# A minibinder on the surface of limonene-1,2-epoxide hydrolase

The surface covered by this binder was largely hydrophobic: a helical stretch rich in leucine and phenylalanine, with neighbouring strands and several basic side chains. It belonged to limonene-1,2-epoxide hydrolase from Mycobacteriaceae, and the binder was a helical protein of 79 residues.

Target: MTSSELDTTANARTVETFLYALQDEDYDTVDAQLADNVLYQNYGYTTMRGRQRIMKLFRRGQGRMGFEVKLHRVAAEGNAVFTERTDALIFGPLRLQFWVVGVFEVHAGRITLWRDYFDAFDFFVKAPLRGLAGIFVPSLRPSL

Starting binder: SIEKIIKMMAKIFIKYFGVSNETVDKLFKDPKFVDLLLESGLSPKDIELLKKALRKMSEEERIKVLKKFFKALIEGMEI

Modelled complex:
């Protein structure tokens, strides 16, 4: 296994560690995976720069917004890591579950970019309908 | 703003779902609404369960659930 292949594998593992740490609300581990000047983007909607600012957002969400993730595929090439996921944002009885593809960049073992792409109709219409159905009928609550 | 749109949608949803079982029945007979639920991933069986659950609830209970749902959405957008 070459040095380049070891770096690529490590980059994918960094992203996986980051996502699962977010799910577990292990914010010390989350913080350790981010570069100081990390860029966090929801493509077409929001951009946020800076590890301190992003960590403030995540810690403010503790106890108010849960995060769960199912990784379907992870592929790394050079510094880029591509993920196909189903994410869930959890606000008490409301579970918003949606399909998302993300690109990350990892440099020197730290995430410098997290950019997510999701379908607007799915995120703003269909996922809320699934979540609302789950509030009225608990057996219909989305799950990973 | 998205919050303003969500609050407007909340008012519309509460007005429709909070009125009567007749209103629930009319909504579930609308092929556009049923198609949207199917496209969202609900099976025909899931749709019947949802309809039954809504019909069993009082107007007050439906309003309470809808208010809780939209409050959670608004708070999520503020994070």
């Amino acid at each position: 296994m070459t040095s380049s292949e070891l770096d690529t594998t490590a980059n994918a593992r960094t992203v996986e560690t980051f996502l699962y740490a977010l799910q577990d609300e292990d914010y010390d581990t989350v913080d350790a995976q981010l570069a100081d000047n990390v860029l966090y983007q929801n493509y077409g909607y929001t951009t946020m720069r800076g590890r301190q600012r992003i960590m403030k957002l995540f810690r403010r969400g503790q106890g108010r917004m849960g995060f769960e993730v199912k990784l379907h595929r992870v592929a790394a090439e050079g510094n880029a890591v591509f993920t196909e996921r189903t994410d869930a944002l959890i606000f008490g009885p409301l579970r918003l579950q949606f399909w998302v593809v993300g690109v990350f960049e990892v440099h020197a073992g730290r995430i410098t970019l997290w950019r997510d792409y999701f379908d607007a109709f799915d995120f703003f219409v269909k996922a809320p309908l699934r979540g609302l159905a789950g509030i009225f009928v608990p057996s219909l609550r989305p799950s990973l | 703003s998205i919050e303003k749109i969500i609050k407007m949608m909340a008012k519309i949803f509460i007005k429709y779902f909070g009125v009567s079982n007749e209103t629930v029945d009319k909504l579930f007979k609308d092929p556009k609404f049923v198609d949207l639920l199917l496209e969202s991933g609900l099976s025909p069986k899931d749709i019947e369960l949802l309809k039954k659950a809504l019909r069993k609830m009082s107007e007050e209970e439906r309003i309470k659930v809808l208010k809780k749902f939209f409050k959670a959405l608004i708070e999520g957008m503020e994070i």

All structures and effects on binding described here came from computation, and none was measured. Each mutant was made from the running best, initially the starting binder, and compared with it.

## Helices 3 and 5 and the loop at position 42

Should F69->W be made in binder helix 5, recognition of the target was predicted to continue almost unaltered. Tryptophan kept the phenylalanine's contacts with target L94, L132 and I135 but left P128, which binder M9 and F13 picked up. The site apparently accommodated a larger ring without rewarding it.

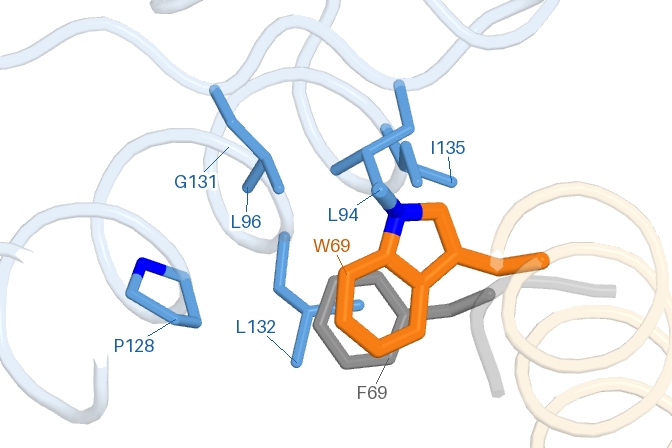
F69->W near target L94, P128, L132 and I135, with the old side chain gray, the new one orange and target residues blue. In every panel, a dashed line is a polar contact in that particular model; the text counts only contacts that most of the models share.

Under S40->Y in helix 3, predicted affinity went down sharply. Serine had lain against target K126 and made a backbone hydrogen bond with R130. The mutant could not be placed reliably, perhaps because a bulky ring did not fit there.

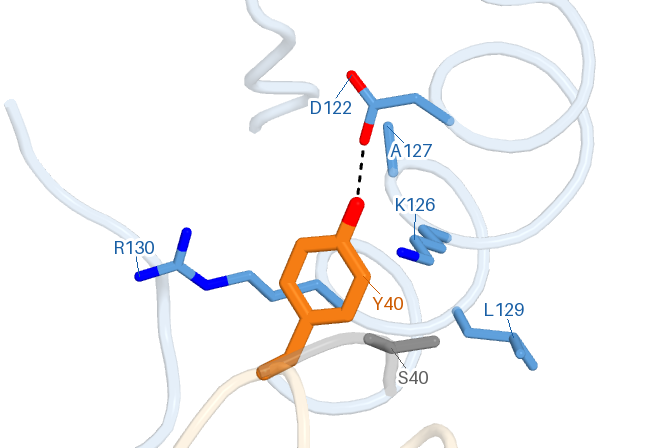
S40->Y beside target K126, L129 and R130.

The next mutant combined E39->Q in helix 3 with V65->L and L66->F in helix 5, and its modelled hold was neither tighter nor looser. Position 39 still only grazed the target. The enlarged side chains kept their old partners, target I135 and F136 for position 65 and L132 and F136 for position 66.

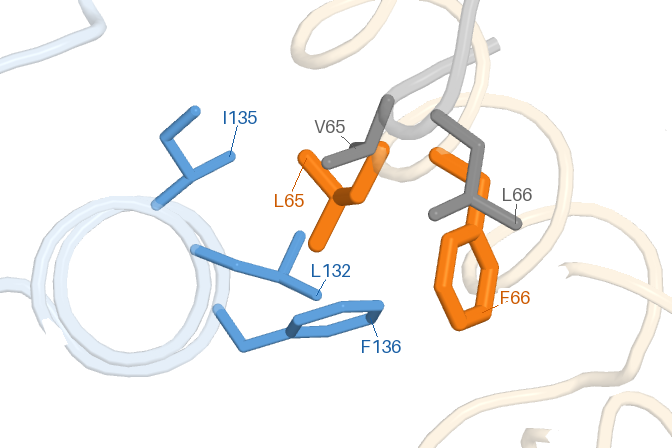
V65->L and L66->F with target L132, I135 and F136.

After L42->V, in the loop following helix 3, the binder was expected to bind more loosely. Leucine had only brushed target R130 and A133, and the shorter valine made no lasting contact with the target.

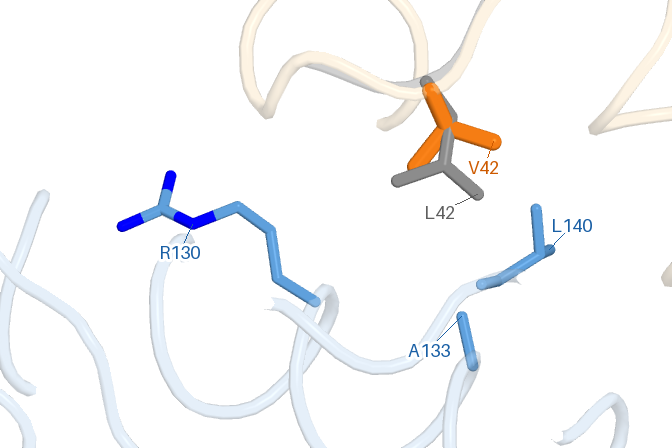
L42->V near target R130, A133 and L140.

Introduced into helix 3, L36->T was a predicted setback for binding. Leucine had spanned target F121, V125 and L129, whereas threonine reached only L129. A small, polar side chain probably covered this greasy patch poorly.

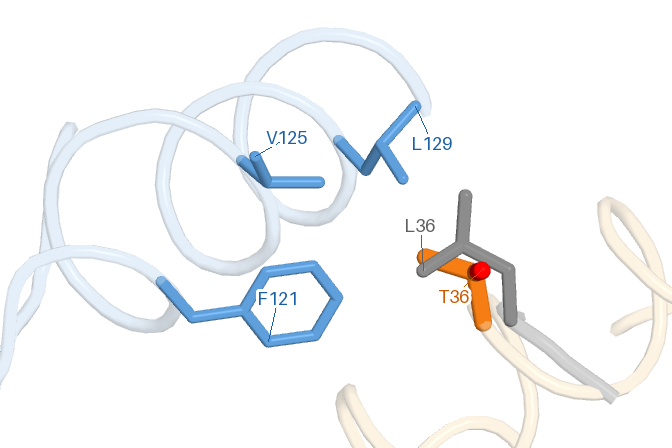
L36->T facing target F121, V125 and L129.

The modelled interaction between the target and the L42->A mutant suffered badly. Alanine, like valine, lost touch with the target. The penalty grew as the side chain shrank, suggesting that leucine filled space or supported the loop more than its light contacts implied.

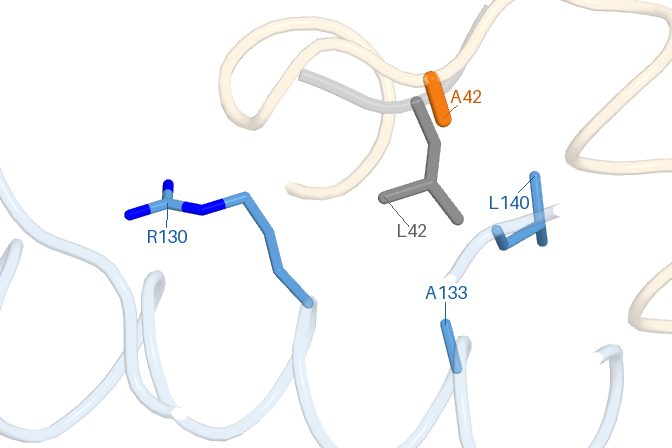
L42->A near target R130, A133 and L140.

With L36->I, A53->V in helix 4 and I79->E at the C-terminus, recognition was predicted to deteriorate. Of the leucine's partners, I36 kept only target F121, while V53 settled against V137. E79 exchanged packing on target G61, R64 and M65 for a backbone hydrogen bond with R60. Lost packing may have outweighed the gains, but no single mutation could be blamed.

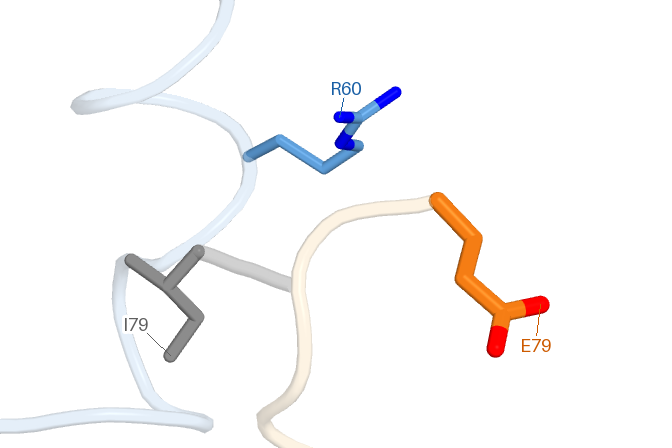
I79->E beside target R60, with the old binder laid onto the new pose.

Under S40->G, computed affinity fell steeply. The backbone hydrogen bond with target R130 survived, but the packing against K126 disappeared. Glycine's flexibility may also have destabilized helix 3.

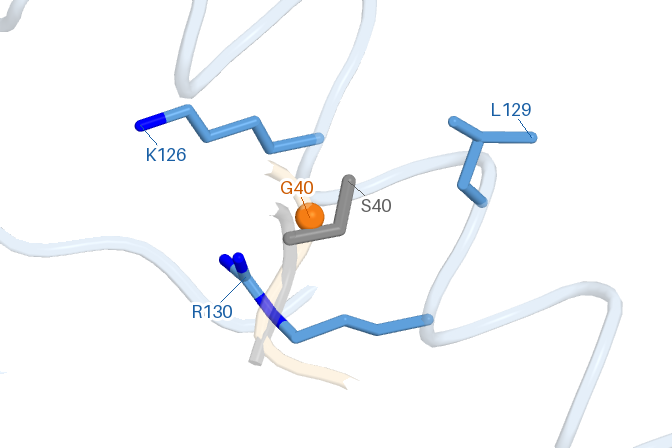
S40->G with target K126, L129 and R130.

## Helix 4 and the strand-facing side of helix 5

The mutation D46->L in helix 4 made the predicted hold much looser. Both side chains rested on target L140, so the contacts did not explain the loss. Aspartate may have served the binder's own structure.

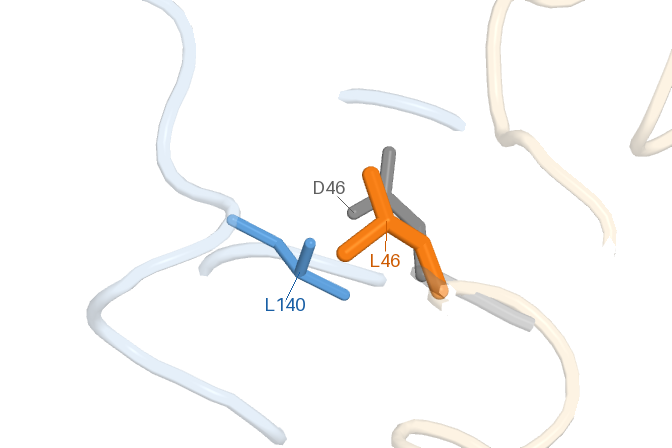
D46->L against target L140.

After D46->M and L50->P in helix 4, together with L73->I in helix 5, the binder was expected to bind far more loosely. The original residues had touched target L140, A133 and F136, and L94 and L96, respectively, but the mutant had no trustworthy placement. Helix-breaking proline was a plausible cause, though it was not tested alone.

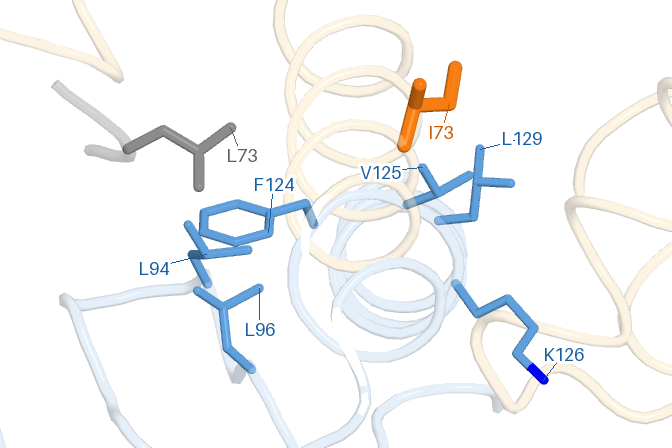
L73->I with target L94, L96, F124 and V125, the mutant laid onto the earlier design's pose.

Introduced alone, L73->E was a setback for modelled binding. Position 73 left target L94 and L96 for F91, the binder shifted, and its L50, V65 and L66 lost hydrophobic contacts. A carboxylate was presumably a poor partner for the strand's leucines.

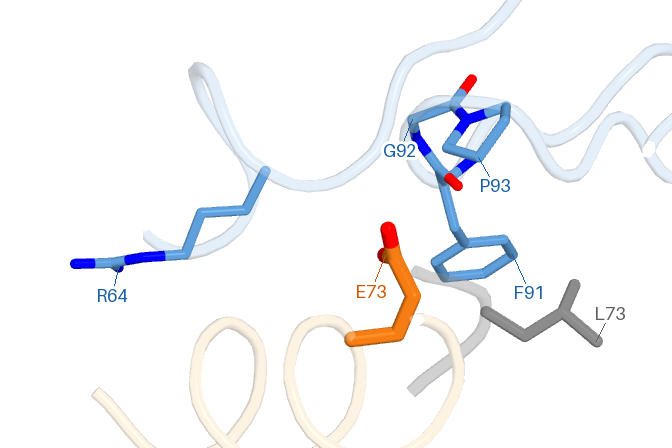
L73->E near target R64, F91 and P93, with the old binder laid onto the new pose.

## The rim at position 39

The predicted interaction with a mutant carrying E39->H, D46->S and F69->Y was essentially unaffected. H39 skimmed target K126, S46 still met L140, and Y69 kept L94, L132 and I135. In this combination, at least, position 46 tolerated a small polar residue without a charge.

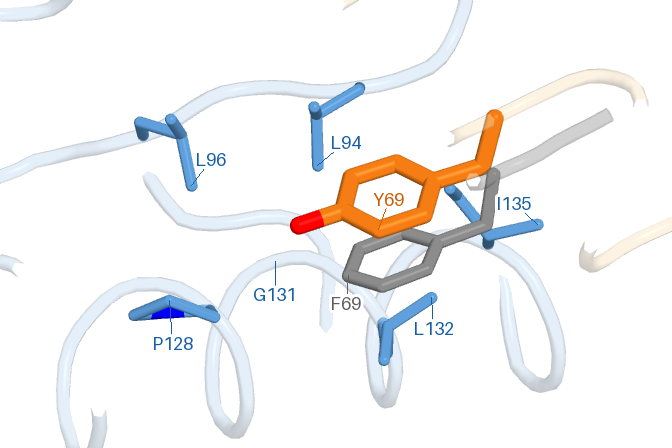
F69->Y among target L94, P128, L132 and I135.

Should E39->D be made, recognition was expected to stay about the same. Glutamate had barely reached target F121 and K126, while aspartate gave a backbone hydrogen bond with K126. Binder A72 meanwhile left target L94, possibly cancelling any gain.

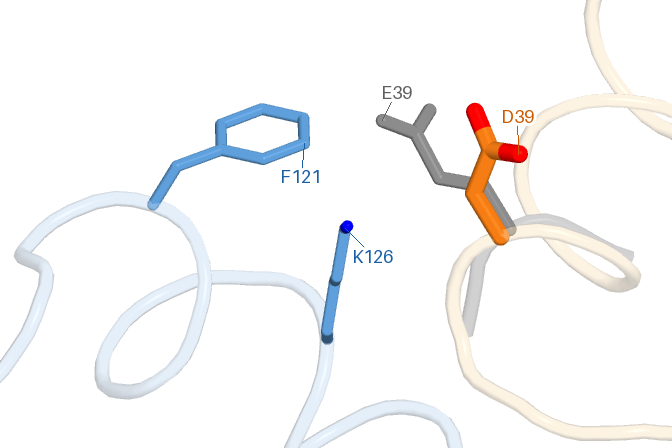
E39->D beside target F121 and K126.

Under E39->Q alone, predicted affinity went up, and this mutant became the running best. Glutamine grazed target F121 and K126 just as glutamate had, so the contacts offered no explanation. Its earlier companions, V65->L and L66->F, may have masked the benefit.

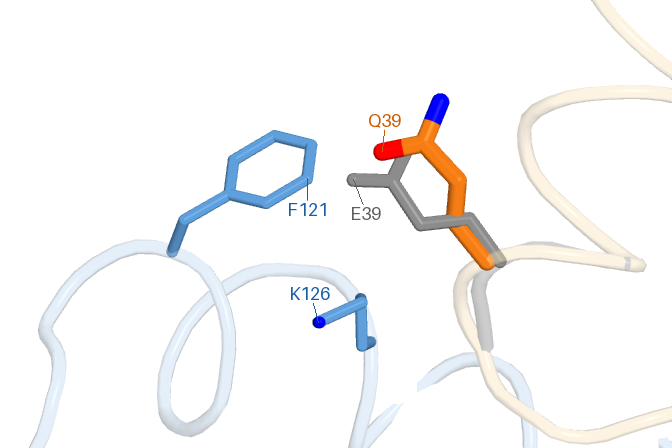
E39->Q beside target F121 and K126.

## Helix 1, the central patch and the C-terminus

With Q39 retained, F13->V in helix 1 was combined with F69->L and G76->S in helix 5, and the modelled hold became looser. V13 met target L132 and S76 met R64, but L69 lost P128 and L132. Binder L50, V65 and L66 also shed contacts with target F136, I135 and L132, respectively, suggesting a less snug central patch.

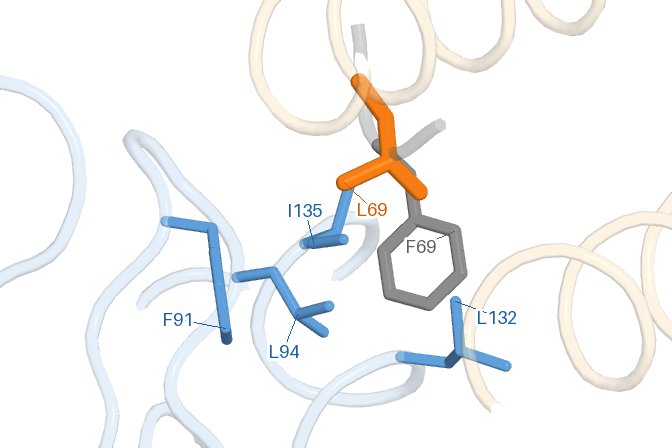
F69->L with target L94, L132 and I135, the old binder laid onto the new pose.

After S40->I, L50->F and I79->L, the binder was predicted to bind much as before. I40 kept the backbone hydrogen bond and packed against target K126, L129 and R130, while F50 retained A133 and F136. L79 left target R64 and M65 and only brushed L57. Helix 1 gained contact with target F124 as helix 5 lost some of its own, so these changes may have balanced.

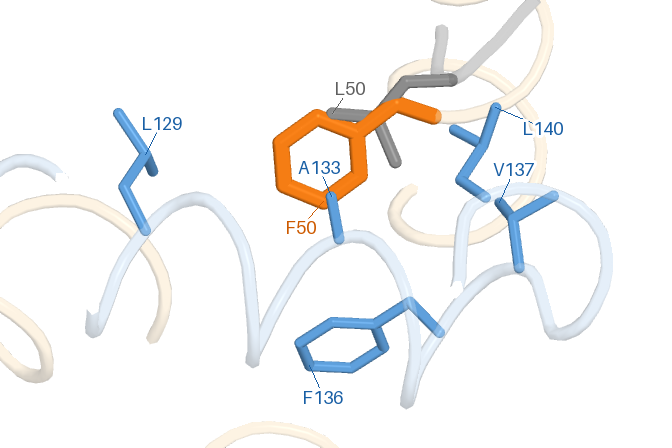
L50->F near target A133, F136 and V137.

Introduced together, R62->V and A72->K in helix 5 and the terminal I79->V were a major predicted setback. V62 gained target F136, and V79 moved to L57 and R60. K72 gave up the alanine's contact with L94 and hardly reached F91. A charge beside the hydrophobic strand may have been costly, although the mutations were not separated.

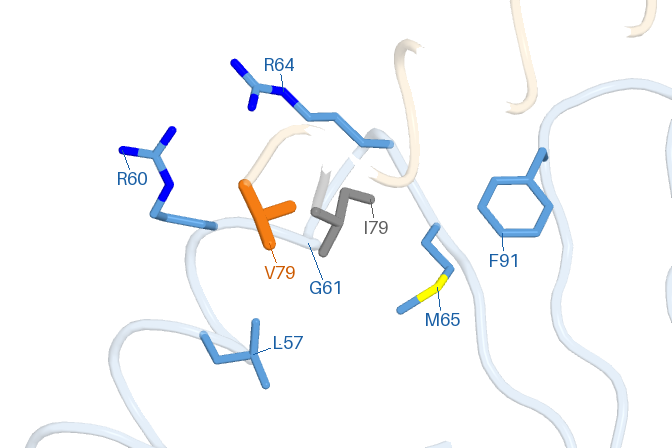
I79->V near target L57, R60, R64 and M65.

The modelled interaction with the S40->D, F69->N and I79->L mutant benefited, making it the running best. D40 kept the backbone hydrogen bond and packed against target K126 and R130, whose positive charges plausibly suited it. N69, although polar, retained L94, L132 and I135. L79 rested on target L57, and binder I2, I5 and M9 gained F124. The improvement could be credited only to the combination.

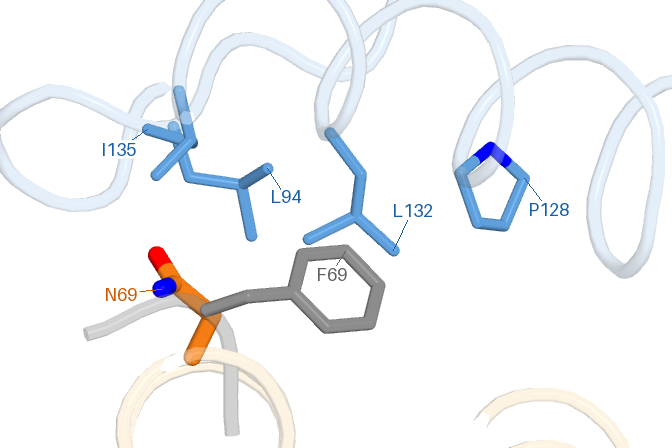
F69->N among target L94, P128, L132 and I135.

Should A72->W be added to that design, recognition was predicted to deteriorate severely. Alanine had just skimmed target F91, whereas tryptophan pressed on F91 and G92, and the binder shifted. Its E3 gained a salt bridge with target R60, but I2 lost F124, and F17 and L36 lost L129. The large ring probably levered the binder out of position.

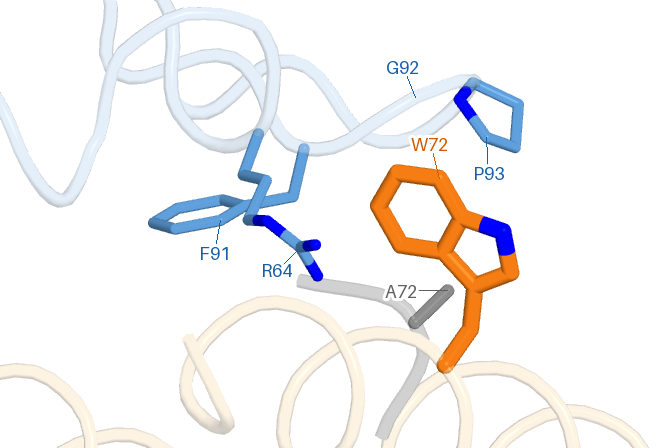
A72->W near target F91, G92 and P93, with the old binder laid onto the new pose.

## The interface as a whole

The best design overall carried E39->Q, S40->D, F69->N and I79->L. It was predicted to bind better than the starting binder, with a confidently modelled interface.

Final binder: SIEKIIKMMAKIFIKYFGVSNETVDKLFKDPKFVDLLLQDGLSPKDIELLKKALRKMSEEERIKVLKKNFKALIEGMEL

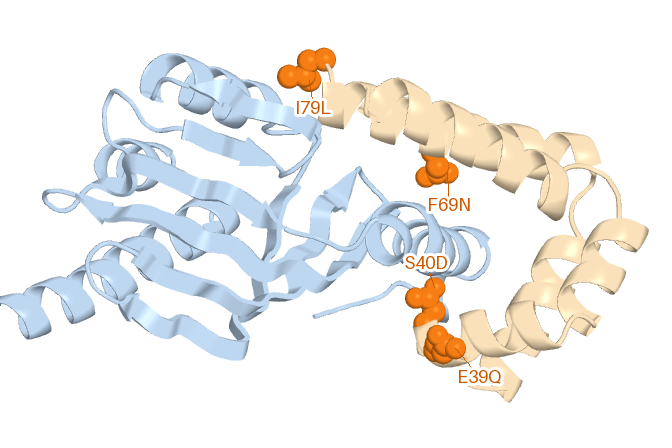
The final complex, with the target pale blue, the binder pale orange and side chains that differ from the start as orange spheres.

The predictions favored broad hydrophobic coverage of the target's helical stretch. Binder I2, I5, I6 and M9 covered target F124, while F13, F17, F33, L36 and L37 gathered around L129. Binder L50, L54, M57, V65 and L66 surrounded target F136, and L73 reached F91 and L96. Leucine was preferred over the replacements tried at binder positions 36, 42 and 73.

At the rim, the predictions favored glutamine at position 39 and a modest side chain at 40, with aspartate facing target K126 and R130 in the best combination. Position 46 appeared to suit a small polar residue. Position 69 accepted aromatic rings or, alongside D40 and L79, asparagine.

The changes to avoid, by these predictions, were glycine or tyrosine at 40, a shorter side chain at 42, threonine at 36, leucine at 46, tryptophan at 72 and glutamate at 73. Proline at 50 and lysine at 72 were also suspect, though each appeared only with other mutations.